# Designing a minibinder against YneJ

The target was the transcriptional regulator YneJ, from Gammaproteobacteria.

Target sequence: MDLTQLEMFNAVAEAGSITQAAAKVHRVPSNLTTRLRQLETELGVDLFIRENQRLRLSPAGHNFYAIANKFSR

Starting binder sequence: ESPRVLLKMKISPEDQKLLPEFEKELKKETGFNFKAEPEIDPDSGDLYLILTPGEEDEEKLKNNPEARITAKFTAIPILERLINQ

Structure prediction before any mutation:
Amino acid sequence: MDLTQLEMFNAVAEAGSITQAAAKVHRVPSNLTTRLRQLETELGVDLFIRENQRLRLSPAGHNFYAIANKFSR
Amino acid sequence: ESPRVLLKMKISPEDQKLLPEFEKELKKETGFNFKAEPEIDPDSGDLYLILTPGEEDEEKLKNNPEARITAKFTAIPILERLINQ
């Protein structure tokens, strides 16, 4: 079973960086970017905001993080 | 066209059997009724889950955009949990 959309989202949200998250989960950064973009398209909202080359959760991203973590443990 | 579709996700044929349990869990977590129905794209042959409001809650969800967004945000983690168990 491949890394899920939820696992990819959590890794990026916690690391604040595509590059650091990709390293942590043993994927290439472009794969992670593509998969997260697909998730945002499916949800119809952006989950991340770019600030000075860092990624931070948008307001929707904070909401999704809270909901998603309810089901991971 | 119809804003009734809350979520359209590509799924595998094996996951189709999970849709009744997915409906039950989504109702439990959100308090609203939904329909999760399979649809085959006639051009590609891909199978999709189509999530719409259940008939009894259609008007409530129509008038509550925050509930619709929460339903979408809840549906993806639930489905992934069911697929991965």

Every structure and binding outcome described here was predicted by computer, and none was measured.

## The contacts around target Glu42 and Phe71

The first variant changed the binder with Met9→Asn and Glu29→Ile, and it scored below the parent sequence, meaning the best design so far. Met9, on strand 1, had rested against target Glu42. Glu29, on helix 1, had formed a salt bridge with target Lys70 and touched target Phe71. Isoleucine cannot form that charge pair, a plausible cost, but the variant had no reliable predicted pose to inspect.

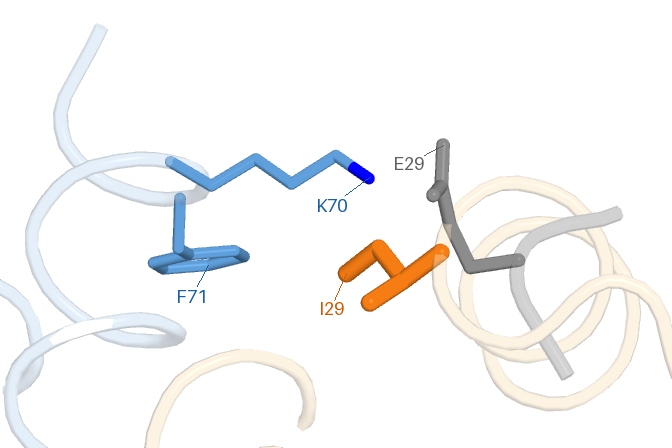
Glu29→Ile beside target Lys70 and Phe71, with the old side chain in gray, the new one in orange and target residues in blue. Each close-up shows one of several predicted models, with close polar atoms joined by dashes; the text goes by what most predictions agree on, which may be fewer bonds.

Lys72→Tyr with Ile78→Trp, both on the binder's helix 3, underperformed in silico. Lys72 had lain against target Leu43 and hydrogen-bonded to its backbone, while Ile78 had met target Phe71. Two bulky rings may have been hard to accommodate, though their placement was uncertain.

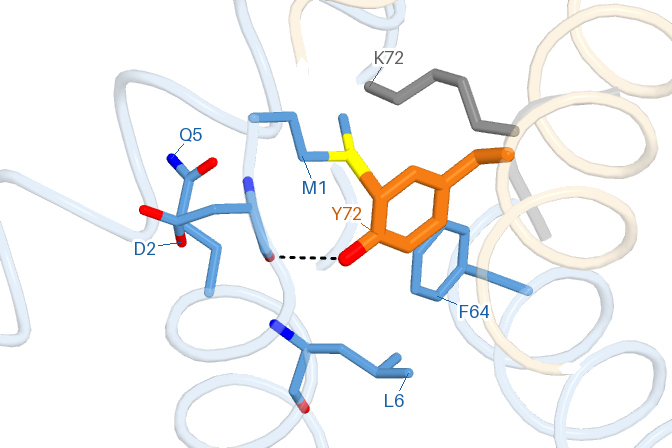
Lys72→Tyr with target Met1, Asp2, Gln5, Leu6 and Phe64, the old binder overlaid on the new pose.

## Binder Phe73 and its neighbors on helix 3

Together, Glu29→Arg and Phe73→Ala were predicted to destabilize the complex severely. The binder's Phe73 had occupied a mostly hydrophobic pocket formed by target Leu43, Val45, Ala60, Asn63, Phe64 and Ile67. Alanine would leave much of that space empty, and arginine would put a positive charge near target Lys70. Either could explain why no convincing complex emerged.

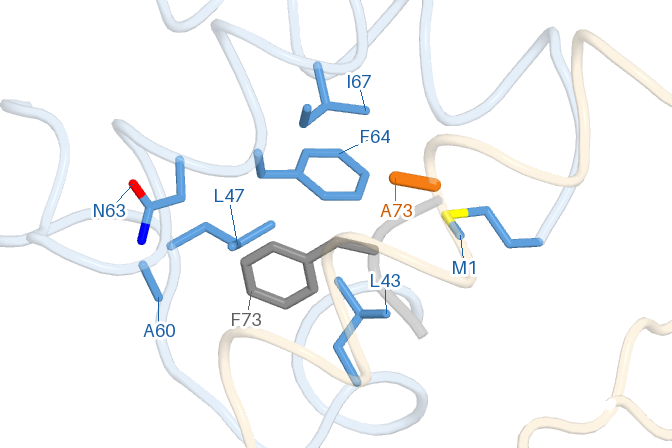
Phe73→Ala among target Met1, Leu43, Leu47, Ala60, Asn63, Phe64 and Ile67.

A variant carrying Leu7→Phe and Phe73→Arg scored far below the parent sequence. Leu7, on the binder's strand 1, had leaned on target Glu42. The new contacts could not be trusted, but burying a charged arginine in a hydrophobic pocket is generally costly, which made position 73 the likelier culprit.

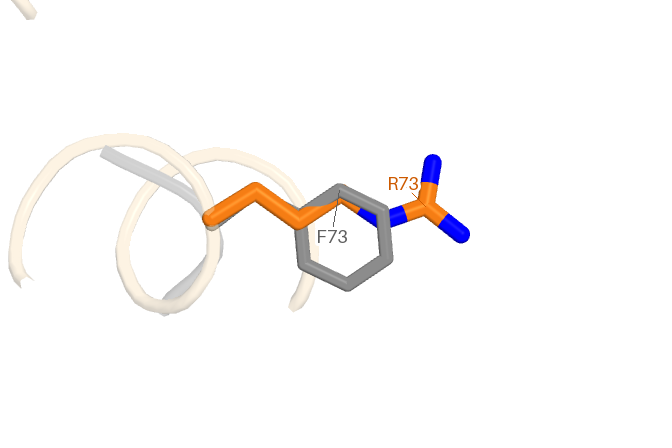
Phe73→Arg, with the old binder overlaid on the new pose and no target residue near enough to draw.

Glu29→Tyr and Phe73→Val underperformed in silico, leaving the binding mode unresolved. Valine is hydrophobic, but it reaches less far than phenylalanine, and its branching near the backbone suits helices poorly. Tyrosine also removed the charge that had paired with target Lys70.

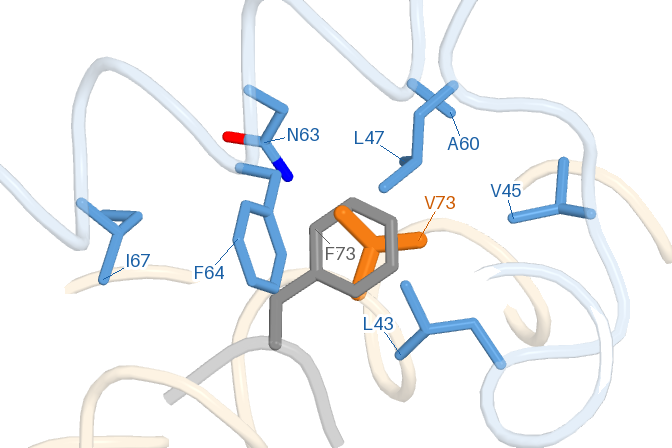
Phe73→Val among target Leu43, Val45, Leu47, Ala60, Asn63, Phe64 and Ile67.

With Lys72→Glu and Ile78→Phe, the binder scored far below its parent and could not be placed reliably. Glutamate cannot donate the hydrogen bond that lysine had made to the backbone of target Leu43, and it might be repelled by nearby target Glu42. Phenylalanine may also have crowded target Phe71.

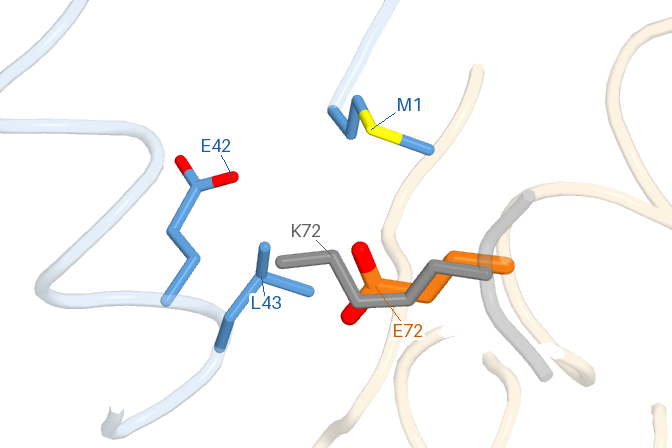
Lys72→Glu near target Met1, Glu42 and Leu43, with the old binder superimposed on the new pose.

The pairing of Phe73→Ile and Asn84→Met was predicted to destabilize the complex. Asn84, near the end of the binder's helix 3, had only grazed target Met1 and Thr4, so it had little contact to lose. No dependable pose emerged, but isoleucine probably filled the pocket less well than a broad, flat ring.

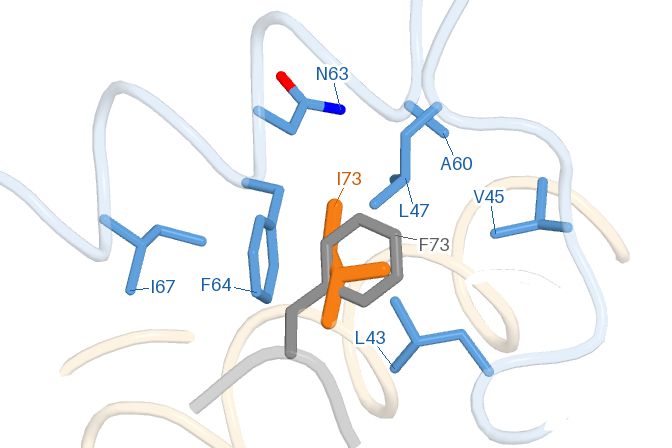
Phe73→Ile with target Leu43, Val45, Leu47, Ala60, Asn63, Phe64 and Ile67.

Next came Ile78→Val and Arg81→Pro, which scored below the parent sequence. Both original residues had faced target Phe71, Ile78 closely and Arg81 only marginally. Valine offers less packing surface, and proline lacks the backbone hydrogen that a helix relies on. A distorted helix 3 was one possible explanation, although the modelled arrangement was too uncertain to tell.

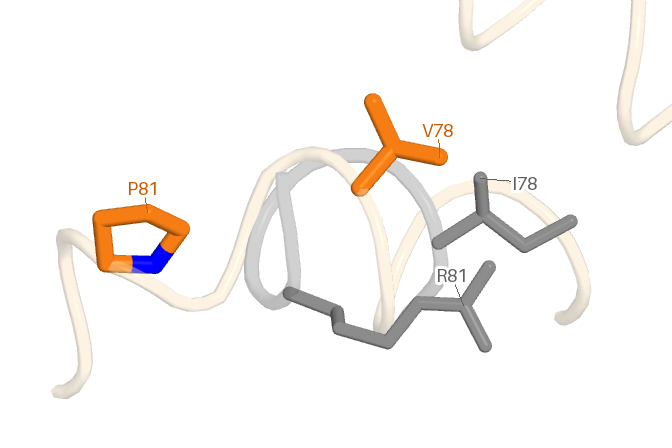
Ile78→Val and Arg81→Pro, with the old binder overlaid on the new pose and no target residue within drawing range.

Glu29→Trp plus Phe73→Trp underperformed in silico and gave no well-defined pose. Tryptophan kept binder position 73 aromatic, but its double ring may have been too large for the pocket. The charge partner of target Lys70 disappeared at the same time, so the two effects could not be separated.

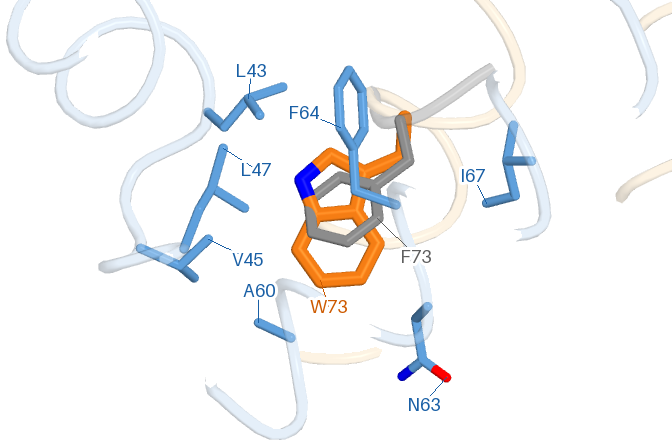
Phe73→Trp amid target Leu43, Val45, Leu47, Ala60, Asn63, Phe64 and Ile67.

## The target's Phe71 and N-terminus

Arg81→Tyr and Ile83→Val, made on the still unchanged starting sequence, scored far above it. Where arginine had only brushed target Phe71, Tyr81 packed against it, as aromatic rings readily do. Ile83 had scarcely reached target Met1, whereas Val83 settled on target Leu3.

The binder also shifted as a whole. Its Met9 gained contacts with target Met1, Asp2 and Leu3, while its Glu80 lost a hydrogen bond to target Thr4. Better hydrophobic packing at both ends of the target chain probably outweighed that loss, though neither change could be credited alone. Both were carried forward in the new parent sequence.

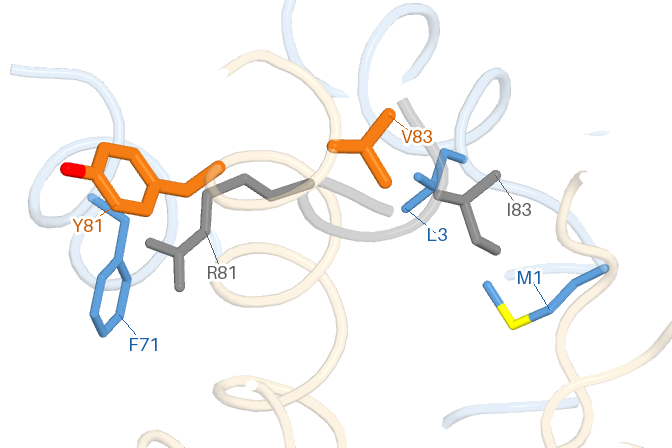
Arg81→Tyr and Ile83→Val with target Met1, Leu3 and Phe71.

Leu6→Phe and Glu29→Gln were predicted to destabilize the complex greatly. The binder's Leu6, on strand 1, had made no consistent target contact, and the variant had no trustworthy pose. Glutamine has nearly the shape of glutamate without its charge, which pointed to the salt bridge with target Lys70. However, the new phenylalanine might also have disturbed the binder's own fold.

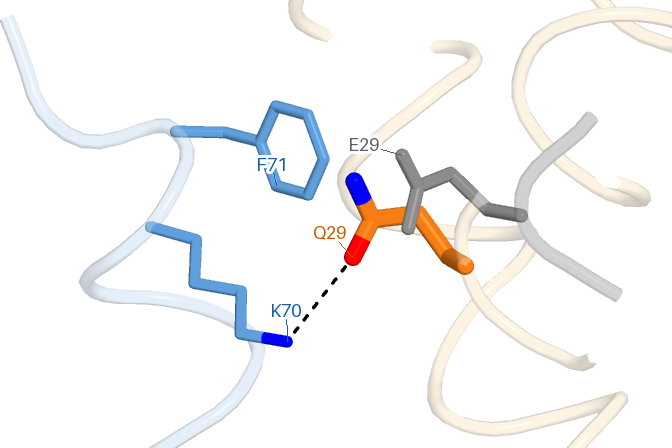
Glu29→Gln beside target Lys70 and Phe71.

The variant with Glu23→Ile and Tyr81→Lys underperformed by a wide margin in silico. Position 23, on the binder's helix 1, had no lasting target contact before or after. Lys81 still touched target Phe71, but a flexible, charged chain may be a poor substitute for a ring. Elsewhere, binder Met9 lost target Asp2, and binder Lys72 lost its backbone hydrogen-bond partner, which in this parent was target Glu42.

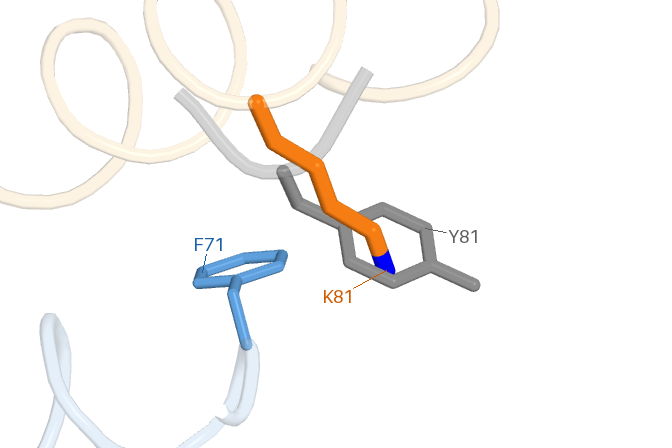
Tyr81→Lys next to target Phe71.

Combining Pro77→Ala with Ile78→Val produced a variant that scored far below the parent sequence. Pro77, in the binder's helix 3, had nestled among target Phe64, Ile67, Ala68 and Phe71, whereas alanine met target Leu6 and Phe71. Val78 stayed on target Phe71. Binder Lys10 lost a backbone hydrogen bond to target Met1, and binder Thr74 and Ile76 left target Phe71 and Leu6, respectively. Proline's compact ring may have helped seat the whole helix.

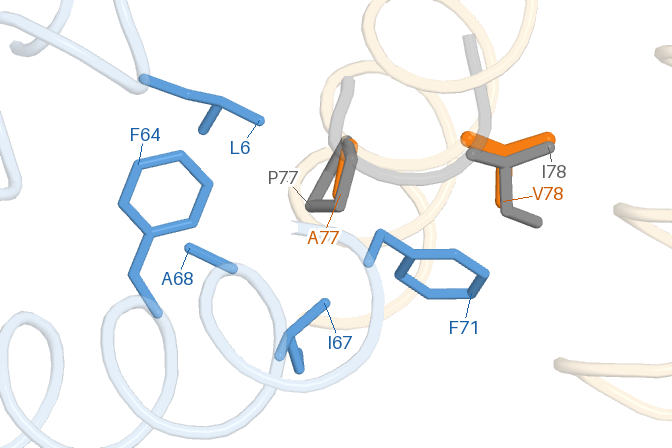
Pro77→Ala and Ile78→Val with target Leu6, Phe64, Ile67, Ala68 and Phe71.

Glu29→Leu and Phe73→Tyr sharply underperformed in silico, with no credible bound arrangement. Tyrosine adds only a hydroxyl, but that polar group could be hard to satisfy in the pocket, which in this parent also included target Leu47. Leucine, meanwhile, could not keep the salt bridge to target Lys70.

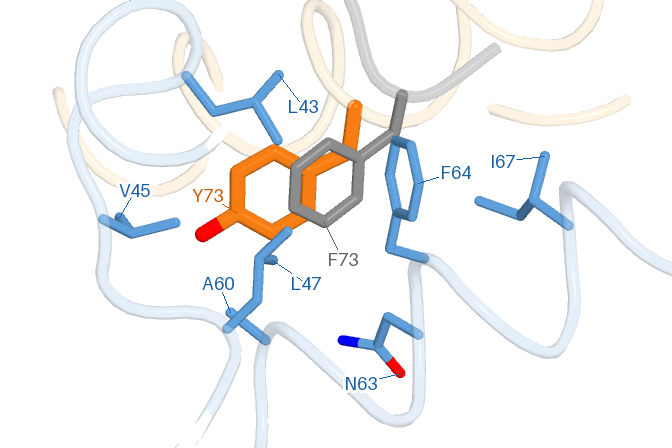
Phe73→Tyr among target Leu43, Val45, Leu47, Ala60, Asn63, Phe64 and Ile67.

Lys72→Ile with Glu80→Leu was predicted to destabilize the complex strongly. Isoleucine cannot reproduce lysine's hydrogen bond to the backbone of target Glu42. Binder Glu80 had lain against target Leu6, seemingly a reasonable neighbor for leucine, so that contact offered no explanation. The new pose was too uncertain to say more.

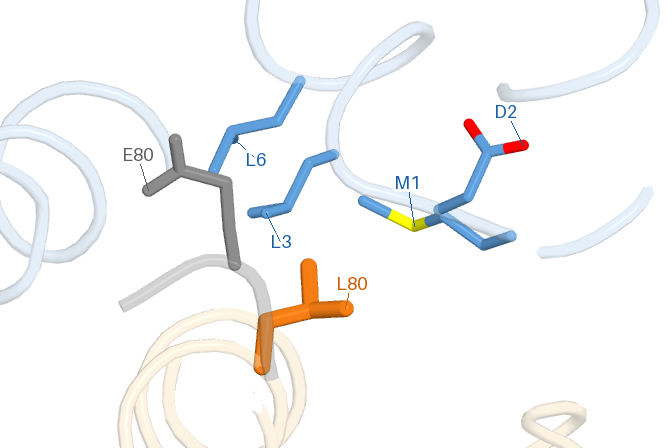
Glu80→Leu with target Met1, Asp2, Leu3 and Leu6.

## Where the binder's strand 1 and helix 3 met the target

Met9→Ile and Thr74→Tyr outperformed the parent sequence in silico. Ile9 kept methionine's contacts with target Met1, Asp2 and Leu3, and its branched side chain is well suited to a strand. Thr74 had touched target Phe71, while Tyr74 reached both that residue and target Ile67. Binder Leu7 also picked up a contact with target Glu42. A steadier strand, broader hydrophobic coverage or both may have helped, and this variant became the parent sequence.

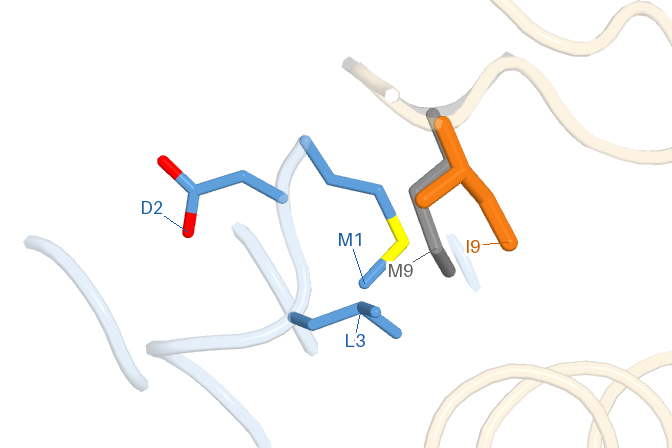
Met9→Ile beside target Met1, Asp2 and Leu3.

With Ile76→Leu and Leu79→Trp, the binder scored about level with its parent, which was retained. On helix 3, Leu76 added target Asp2 and Leu3 to the existing contacts with target Met1 and Leu6, and Trp79 sat on target Leu3 as leucine had. However, binder Leu7, Ile9 and Lys10 lost contact with target Glu42, Leu3 and Asp2, respectively. Gains on the helix may have been offset by losses on the strand.

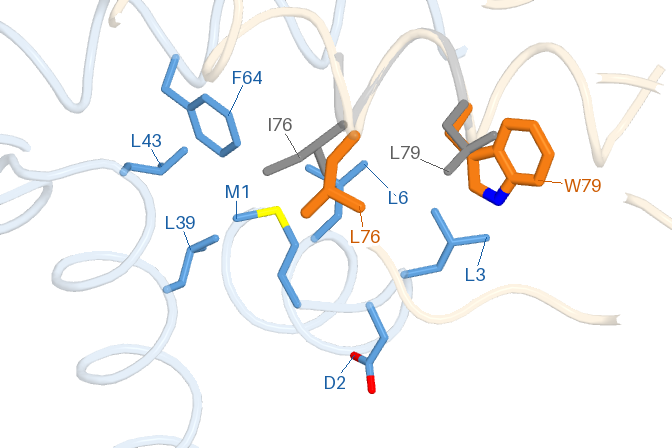
Ile76→Leu and Leu79→Trp with target Met1, Asp2, Leu3, Leu6, Leu39, Leu43 and Phe64.

Lys8→Arg and Tyr74→Ile scored below the parent sequence. Arg8 kept the backbone-to-backbone hydrogen bond with target Met1, and Ile74 still touched target Ile67 and Phe71, although binder Glu80 lost target Leu3. These similar contacts explained little, but isoleucine may have covered the patch less fully than tyrosine.

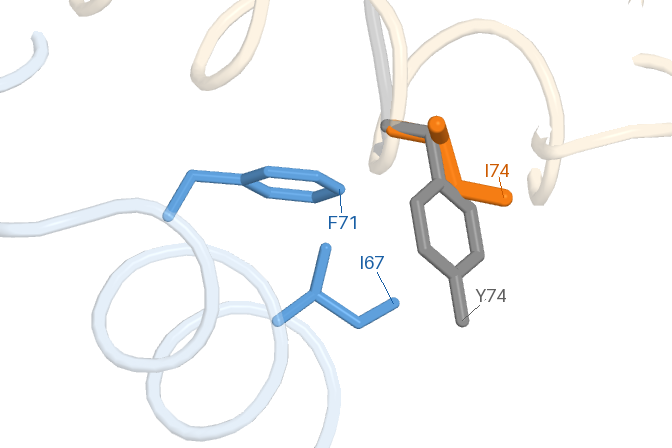
Tyr74→Ile against target Ile67 and Phe71.

A variant bearing Lys72→Leu and Ile78→Val underperformed heavily in silico. Leu72 still rested on target Leu43 but made no hydrogen bond to the backbone of target Glu42, and Val78 remained against target Phe71. Binder Leu7, Ile9 and Lys10 also parted from target Glu42, Leu3 and Asp2, respectively. The missing hydrogen bond may have loosened the fit, though the smaller valine could have contributed.

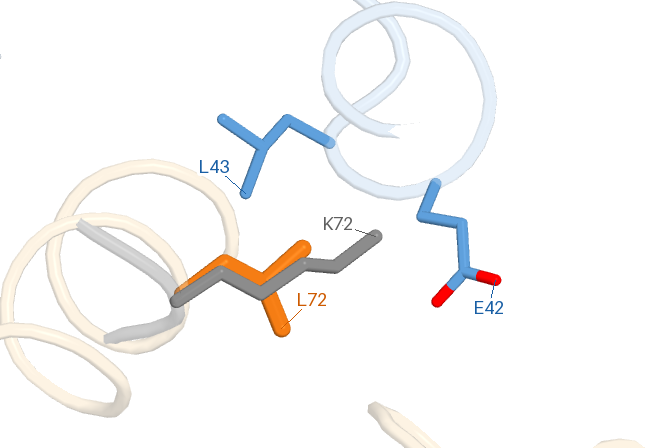
Lys72→Leu beside target Glu42 and Leu43.

## The whole interface

The best design carried Met9→Ile, Thr74→Tyr, Arg81→Tyr and Ile83→Val. It scored far above the starting sequence, and its interface was predicted with confidence.

Final binder sequence: ESPRVLLKIKISPEDQKLLPEFEKELKKETGFNFKAEPEIDPDSGDLYLILTPGEEDEEKLKNNPEARITAKFYAIPILEYLVNQ

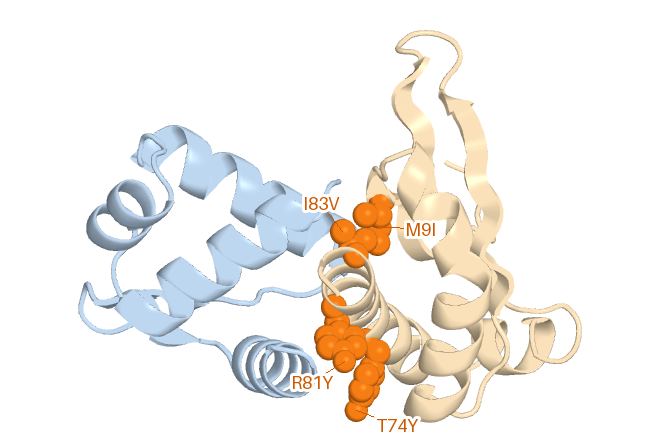
The final complex, with the target in pale blue, the binder in pale orange and side chains that differ from the start as orange spheres.

The predictions favored a binder whose helix 3 presented a closely fitted hydrophobic face. Binder Phe73 filled the pocket between target Leu43 and Phe64, and binder Pro77 fitted against target Phe64, Ile67, Ala68 and Phe71. Binder Tyr74, Ile78 and Tyr81 gathered around target Phe71, with aromatic rings apparently preferred at 74 and 81.

At the target's N-terminus, the favored design used aliphatic side chains at binder positions 9, 76, 79 and 83, plus backbone hydrogen bonds from binder Lys8 and Lys10 to target Met1. Positions 76 and 79 tolerated a joint swap to other hydrophobic residues. Two polar contacts also appeared worth keeping: binder Glu29 with target Lys70, and binder Lys72 with the backbone of target Glu42.

Because changes always came in pairs, each preference remained an inference. Within that limit, the predictions argued against replacing binder Phe73, even with another aromatic, and against removing the negative charge at 29 or the lysine at 72. They also disfavored resizing Ile78, trading Pro77 for alanine, and placing proline or lysine at 81.